A tyrosine on one helix of the target, a bacterial TIGR04076 family protein, offered both an aromatic ring and a hydroxyl group to a 91-residue minibinder. All structures and changes in binding described here were predicted by computation, not measured.

Target sequence: MKHKCKITVLRREFYQDLADEYLANPKVGKCTRFHDGQEFILDQMDFFNMMNGEFCSEAWDAISRYVYAALQGGSIMRGWTNDEKVMISCCNDGIRPVIFKIERIEEEEE

Starting binder sequence: GMRRLLELFQELPDLFFNGHDFDDDLSDDEVDALVEARRAVADAIQDELDDILDDPDASPEEQAEAERLAAQLRHARKIIRDQRDIVANSR

Modelled complex:
Amino acid sequence: MKHKCKITVLRREFYQDLADEYLANPKVGKCTRFHDGQEFILDQMDFFNMMNGEFCSEAWDAISRYVYAALQGGSIMRGWTNDEKVMISCCNDGIRPVIFKIERIEEEEE
Amino acid sequence: GMRRLLELFQELPDLFFNGHDFDDDLSDDEVDALVEARRAVADAIQDELDDILDDPDASPEEQAEAERLAAQLRHARKIIRDQRDIVANSR
């Protein structure tokens, strides 16, 4: 059985207080690698080739285990989120994280 | 060689995604079996990659392809390394 995974950029954050304290350029702003509402639909091969360069590699490293679960028809956040098909996570940037919705879609016949 | 390497890589999608890693009643022994099966194929892939990367007669094209596939294998090994936590951790 093969599933697909949809990744949605829900929003991009920027914590100005942390940027003021720790960044050489505290006016850098939100991540420019994504835009709010951006969507990616991927299959199992996209997982192994890490989206063939179409996805920020640091964000991918942070969320790929959730993508793996979705592509297998499961969830790491079952019982935690209010929809078992949905996981919510973020990239690994502590000052300007991108917030992702990661959901499994379309179950295929065995 | 490169043929054997590619054959092993073609097994990975089914091996990683044909399991029931997230079934509620998956036992510790079943998780261990999935991890060991995935590790065995990953180890076989690593052996083939090492043969190509260490071969002074490998063409530049073969070496570049082996390096590209090595990156994909490292990604797969991160999942295998963390597999028990991924299966057990619901939050």

That tyrosine, Tyr68, shared the site with the target's Phe47 and Phe48, with Arg65 and Arg78 nearby. The binder approached mainly through its first and third helices and the loop after the first.

The first candidate carried L12V, in the binder's first helix, where leucine packed against the target's Phe48. It ranked worse than the starting design. No reliable pose emerged, although the shorter valine may have been unable to reach the ring.

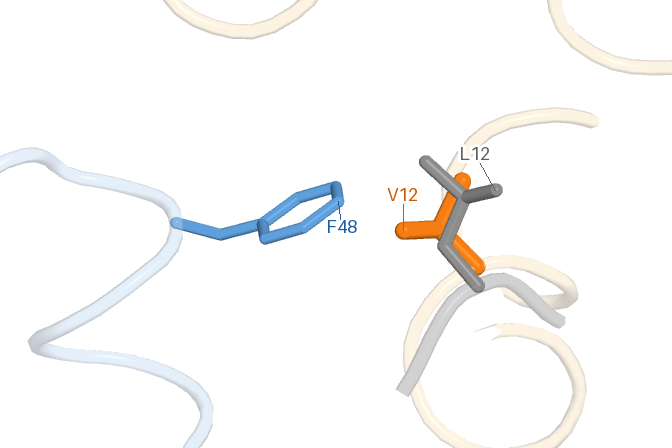
L12V beside the target's Phe48, with the old side chain in gray, the new one in orange and target residues in blue. Throughout, dashed lines are the polar contacts of just the one model drawn; a bond that most other predictions lack is treated as absent in the text.

Q83K replaced a third-helix glutamine that hydrogen-bonded to the target's Tyr68. The result was a predicted loss. The placement of this binder was also uncertain, but a positive charge may have been unwelcome beside the ring.

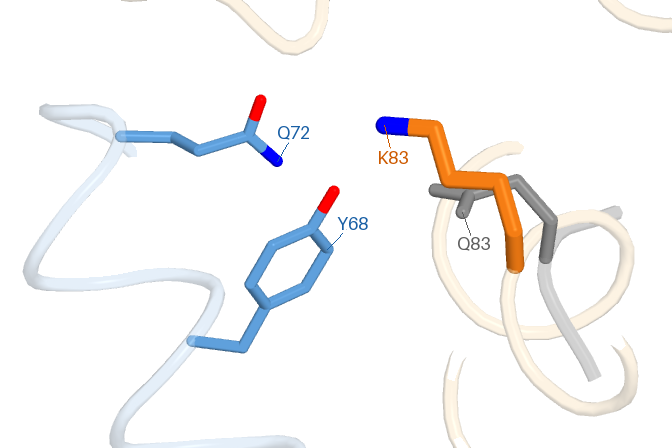
Q83K with the target's Tyr68 and Gln72.

P13F+A37E changed a first-helix proline resting on the target's Phe48 and a second-helix alanine with no stable target contact. This candidate ranked better and became the best design so far. Phe13 reached the target's Gln44 and Met45 as well as Phe48, and the binder's Phe9 also settled against Phe48, while Glu37 made no lasting contact. Broader nonpolar coverage plausibly helped, though neither substitution was tested alone.

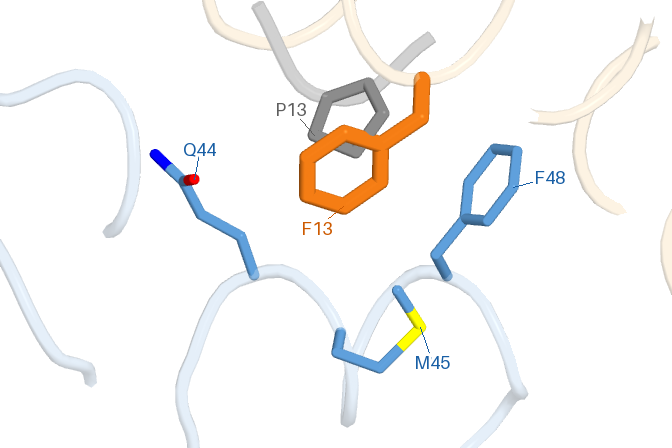
P13F with the target's Gln44, Met45 and Phe48.

In A71R+N89A, both in the third helix, the original alanine grazed the target's Met50 and the asparagine lay against its Ile76. The ranking was essentially unchanged, and the pair was not kept. Arg71 and Ala89 made the same contacts as their predecessors, suggesting tolerant positions.

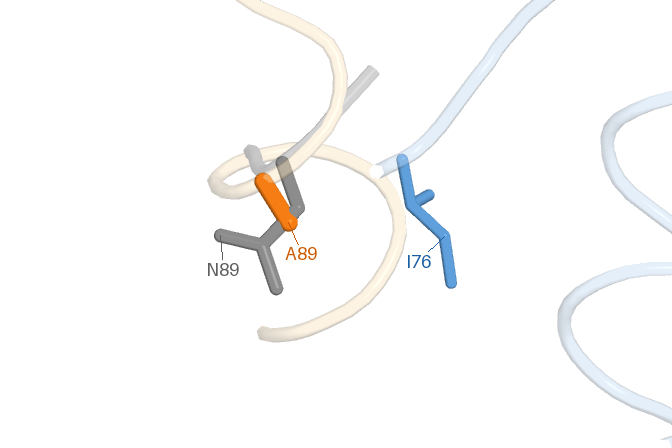
N89A with the target's Ile76.

L12K put lysine in place of the leucine that met the target's Phe48. This was a far poorer predicted binder than the best design so far. No dependable pose was obtained; a charged group was probably ill suited to this nonpolar contact.

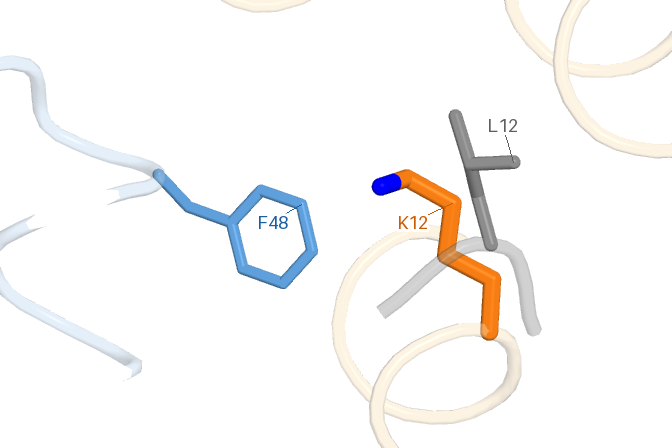
L12K with the target's Phe48.

H75F altered a third-helix histidine that packed against the target's Phe47, Met50 and Trp60 and hydrogen-bonded to Trp60. It gave a predicted gain and was carried forward. Phenylalanine gave up the hydrogen bond but retained all that packing and added the target's Ser64. This largely hydrophobic pocket appeared to value a nonpolar ring more than a polar partner.

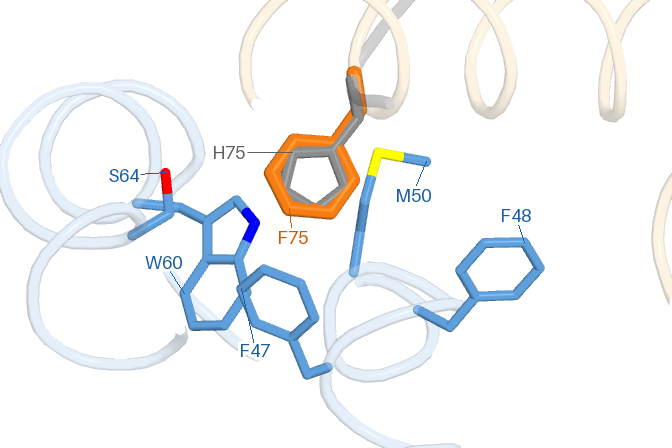
H75F with the target's Phe47, Phe48, Met50, Trp60 and Ser64.

F9I+F16I exchanged two first-helix rings. Both packed against the target's Phe48, and Phe16 also lay against Tyr68, with backbone hydrogen bonds to that residue and the target's Gln72. The candidate ranked much lower. Ile9 still touched Phe48, but Ile16 retained only Tyr68, and the binder's Leu12 lost Phe48 too. The smaller, branched side chains probably loosened the cluster around that ring, although their separate effects were unresolved.

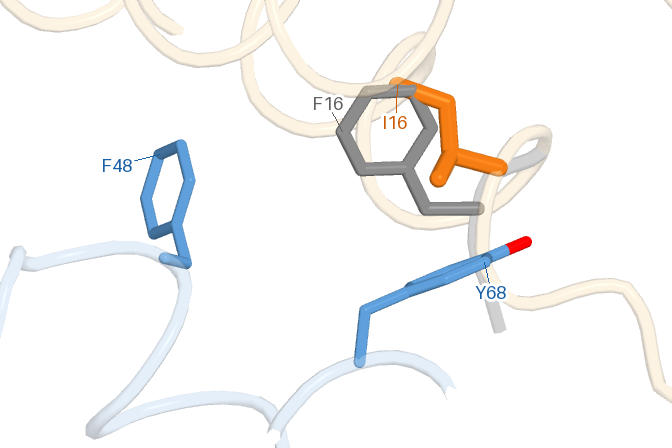
F16I with the target's Phe48 and Tyr68.

F22L lay in the binder's loop, where phenylalanine packed against the target's Gln72. It ranked about level with the best design so far and was not adopted. Leucine contacted the target's Ala69, Gln72 and Gly74 and made a backbone hydrogen bond with Gln72, while the binder's Phe16 lost its bond to that residue. These changes may have offset each other.

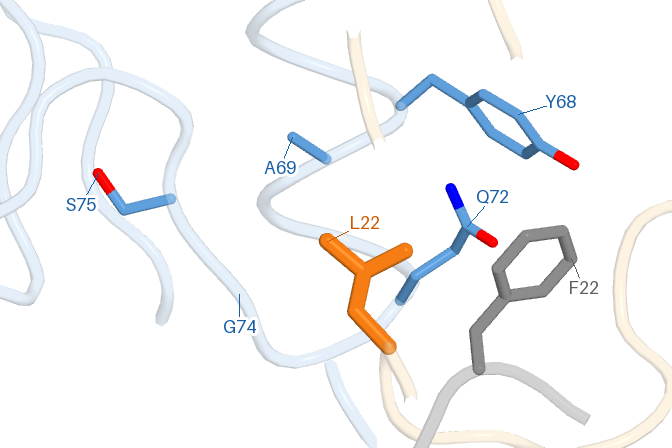
F22L with the target's Tyr68, Ala69, Gln72, Gly74 and Ser75.

L12M offered methionine in place of the leucine against the target's Phe48. A large predicted loss followed. Met12 held no consistent target contact, and the binder's Gln72 lost its hydrogen bonds to the target's Asn49 and Phe48 backbone. Together with the valine and lysine results, this suggested that the position needed leucine's particular shape as well as its hydrophobicity.

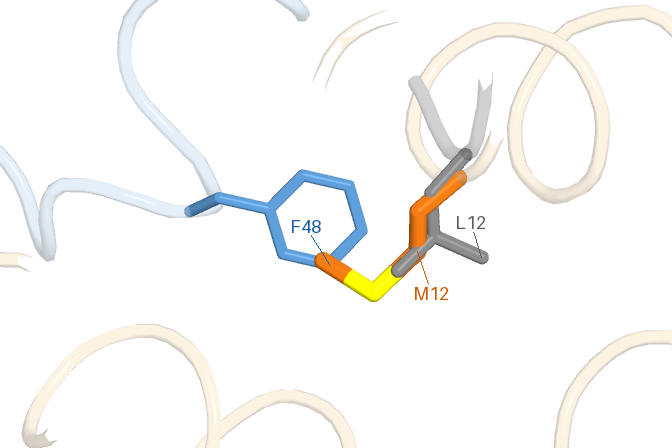
L12M with the target's Phe48.

F17I+F22Y changed a first-helix phenylalanine lying against the target's Gln44, Phe47, Tyr68 and Gln72, along with the loop phenylalanine on that same Gln72. By the model, this candidate was much less likely to bind. Tyr22 contacted the target's Ala69, Gln72 and Gly74, but Ile17 kept only Gln44. The binder's Phe9 and Leu12 also left the target's Phe48, suggesting that the first helix was less well seated.

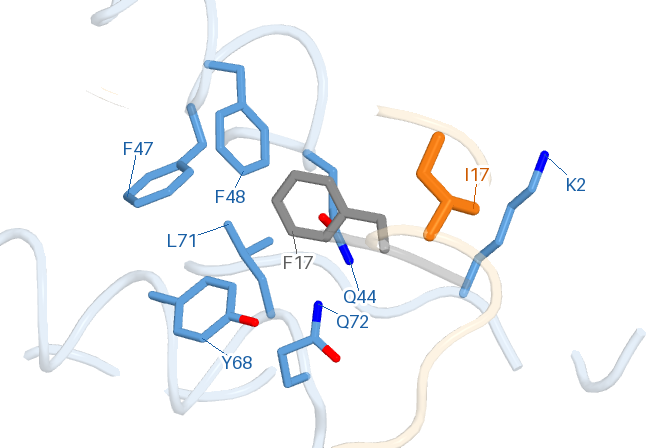
F17I with target residues including Gln44, Phe47, Tyr68 and Gln72.

F17L+S90G replaced the same first-helix ring and a serine near the binder's C-terminus that made a backbone hydrogen bond with the target's Arg78. It ranked far worse. Leu17 only brushed the target's Gln44, Gly90 only skimmed Ser75, Ile76 and Arg78, and the binder's Phe9 and Leu12 again lost the target's Phe48. The repeated pattern implicated Phe17 as an anchor, though both of its replacements came with another substitution.

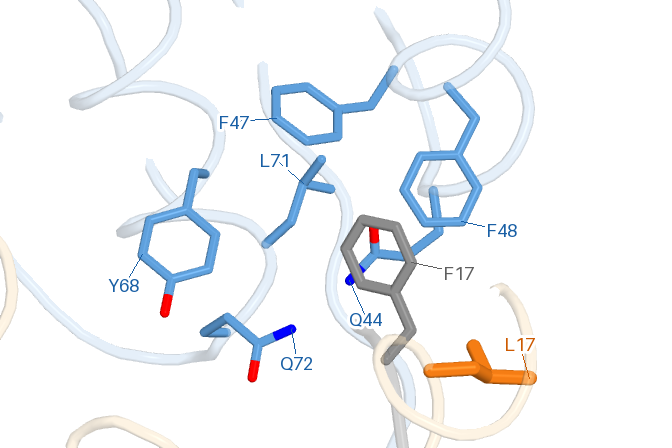
F17L with target residues including Gln44, Phe47, Tyr68 and Gln72.

Q83F changed the third-helix glutamine, which by then made only marginal contact with the target's Tyr68. The candidate was a better predicted binder and became the best design so far. Phe83 packed against Tyr68, and the binder's Phe17 gained contact with the target's Leu71. Given the earlier lysine result, a neutral aromatic surface seemed to suit the tyrosine better than a polar or charged group.

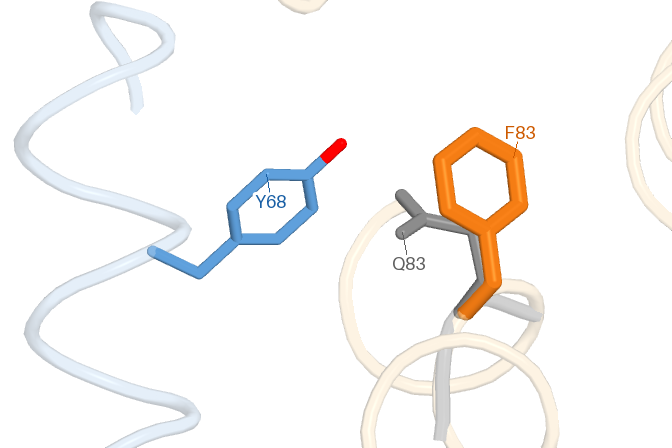
Q83F with the target's Tyr68.

F22L+E36A combined substitutions at the loop phenylalanine, now against the target's Tyr68, Ala69 and Gln72, and a second-helix glutamate lacking any persistent target contact. It ranked higher, and both were retained. Leu22 kept Ala69 and Gln72, Ala36 remained off the interface, and the binder's Asp85 formed a salt bridge with the target's Arg65. The direct contacts did not explain the gain, and F22L alone had been neutral in an earlier design.

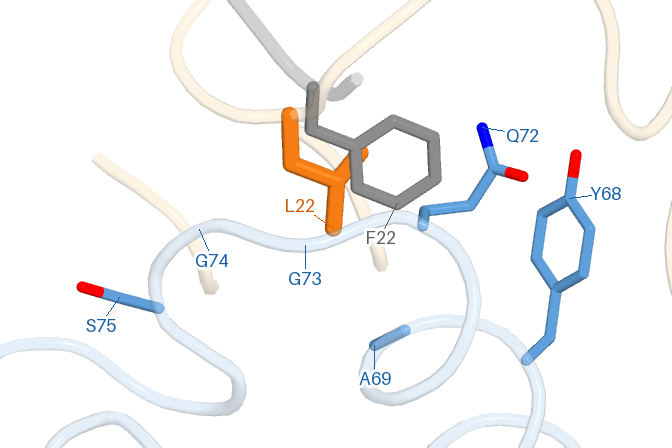
F22L with target residues including Tyr68, Ala69 and Gln72.

D23T replaced a loop aspartate that formed a salt bridge with the target's Arg78. It produced a predicted loss. Threonine made only slight contact with the target's Gly73, and the missing charge pair was the likely cause.

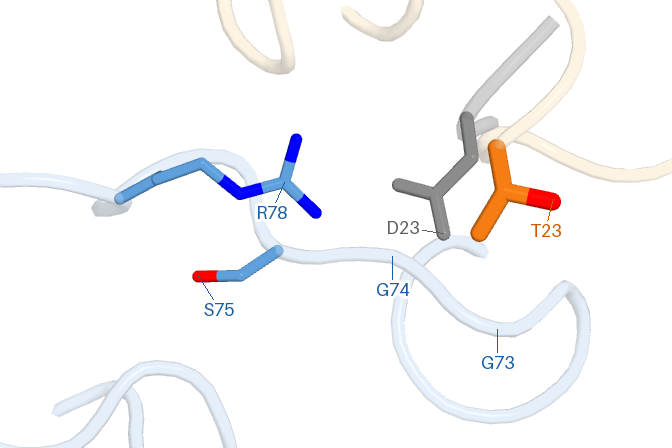
D23T with the target's Gly73, Gly74, Ser75 and Arg78.

F16Y+I79M involved the first-helix phenylalanine against the target's Phe48 and Tyr68 and a third-helix isoleucine against its Phe47, Ser64 and Tyr68. This candidate ranked far below the best design so far. Tyr16 kept a backbone hydrogen bond to Tyr68 but packed against neither ring, and Met79 lost Ser64. An added hydroxyl or a more flexible chain could each have disturbed this closely packed region.

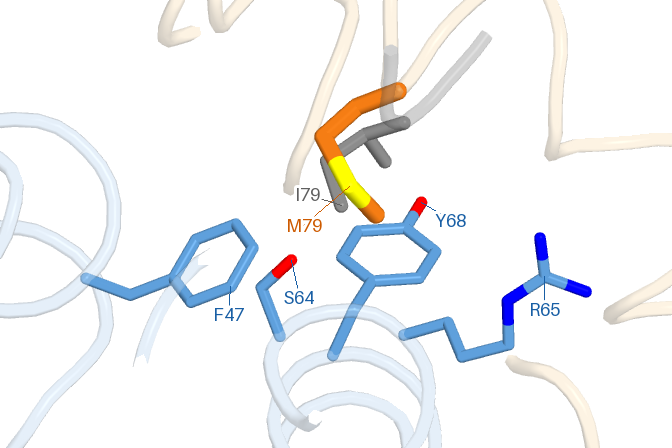
I79M with the target's Phe47, Ser64, Arg65 and Tyr68.

G19E+L22F changed a loop glycine with no regular target contact and the leucine against the target's Ala69 and Gln72. There was no clear predicted gain or loss, so the pair was set aside. Glu19 found no partner, and Phe22 regained the target's Tyr68, while the salt bridge from the binder's Asp85 disappeared. Position 22 again appeared to accept either hydrophobic side chain.

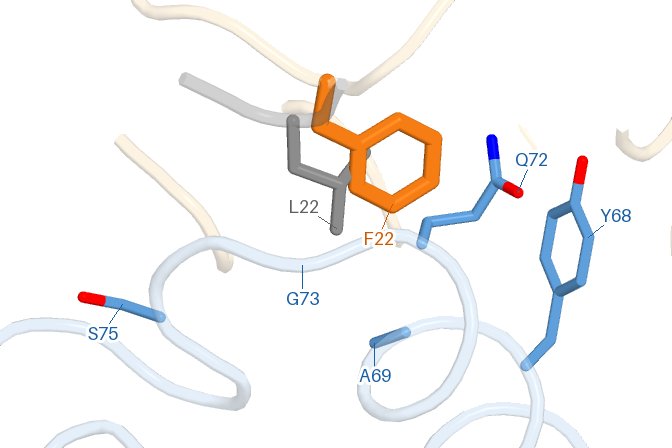
L22F with target residues including Tyr68, Ala69 and Gln72.

R38H replaced a second-helix arginine that only lightly touched the target's Tyr68. The model made this candidate far less likely to bind. His38 had no stable target contact, the binder's Asp85 lost the target's Arg65, and its Asn89 shifted from the target's Met77 and Arg78 to Ile76. The small direct contact hardly accounted for the outcome; the arginine may have helped position the binder's helices.

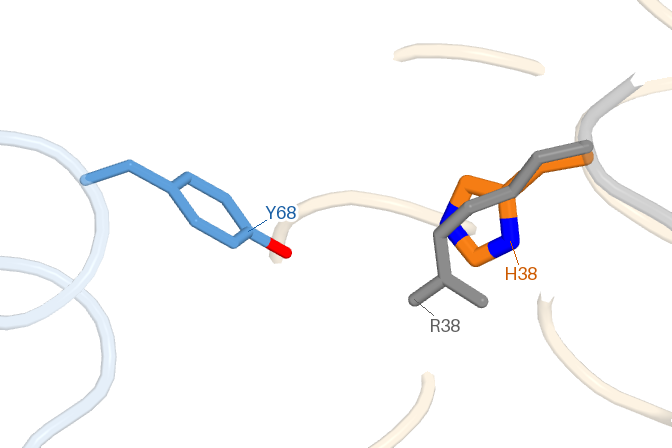
R38H with the target's Tyr68.

The best design overall carried P13F+F22L+E36A+A37E+H75F+Q83F. It ranked far better than the starting design, and its interface was predicted with confidence.

Final binder sequence: GMRRLLELFQELFDLFFNGHDLDDDLSDDEVDALVAERRAVADAIQDELDDILDDPDASPEEQAEAERLAAQLRFARKIIRDFRDIVANSR

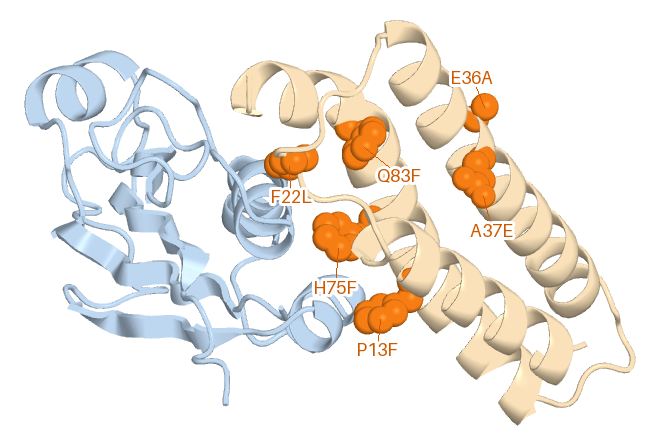
The final complex, with the target in pale blue, the binder in pale orange and side chains that differ from the start as orange spheres.

Overall, the predictions favored closely fitted nonpolar side chains around the target's aromatic residues. The binder's Phe9, Leu12, Phe13 and Phe16 covered the target's Phe48, while its Phe17 and Ile79 bridged the target's Phe47 and Tyr68. Phenylalanine was preferred at binder position 75, against the target's Phe47, Met50 and Trp60, and at position 83, against Tyr68. Position 22 accepted leucine or phenylalanine. Acidic residues complemented the edge of the site, with the binder's Asp23 pairing with the target's Arg78, and its Asp82 and Asp85 with Arg65.

The predictions disfavored lysine at binder positions 12 and 83, valine or methionine at 12, and replacement of Asp23 by threonine or Arg38 by histidine. They also argued against aliphatic residues at 16 and 17 and against F16Y+I79M, although that evidence came only from paired substitutions.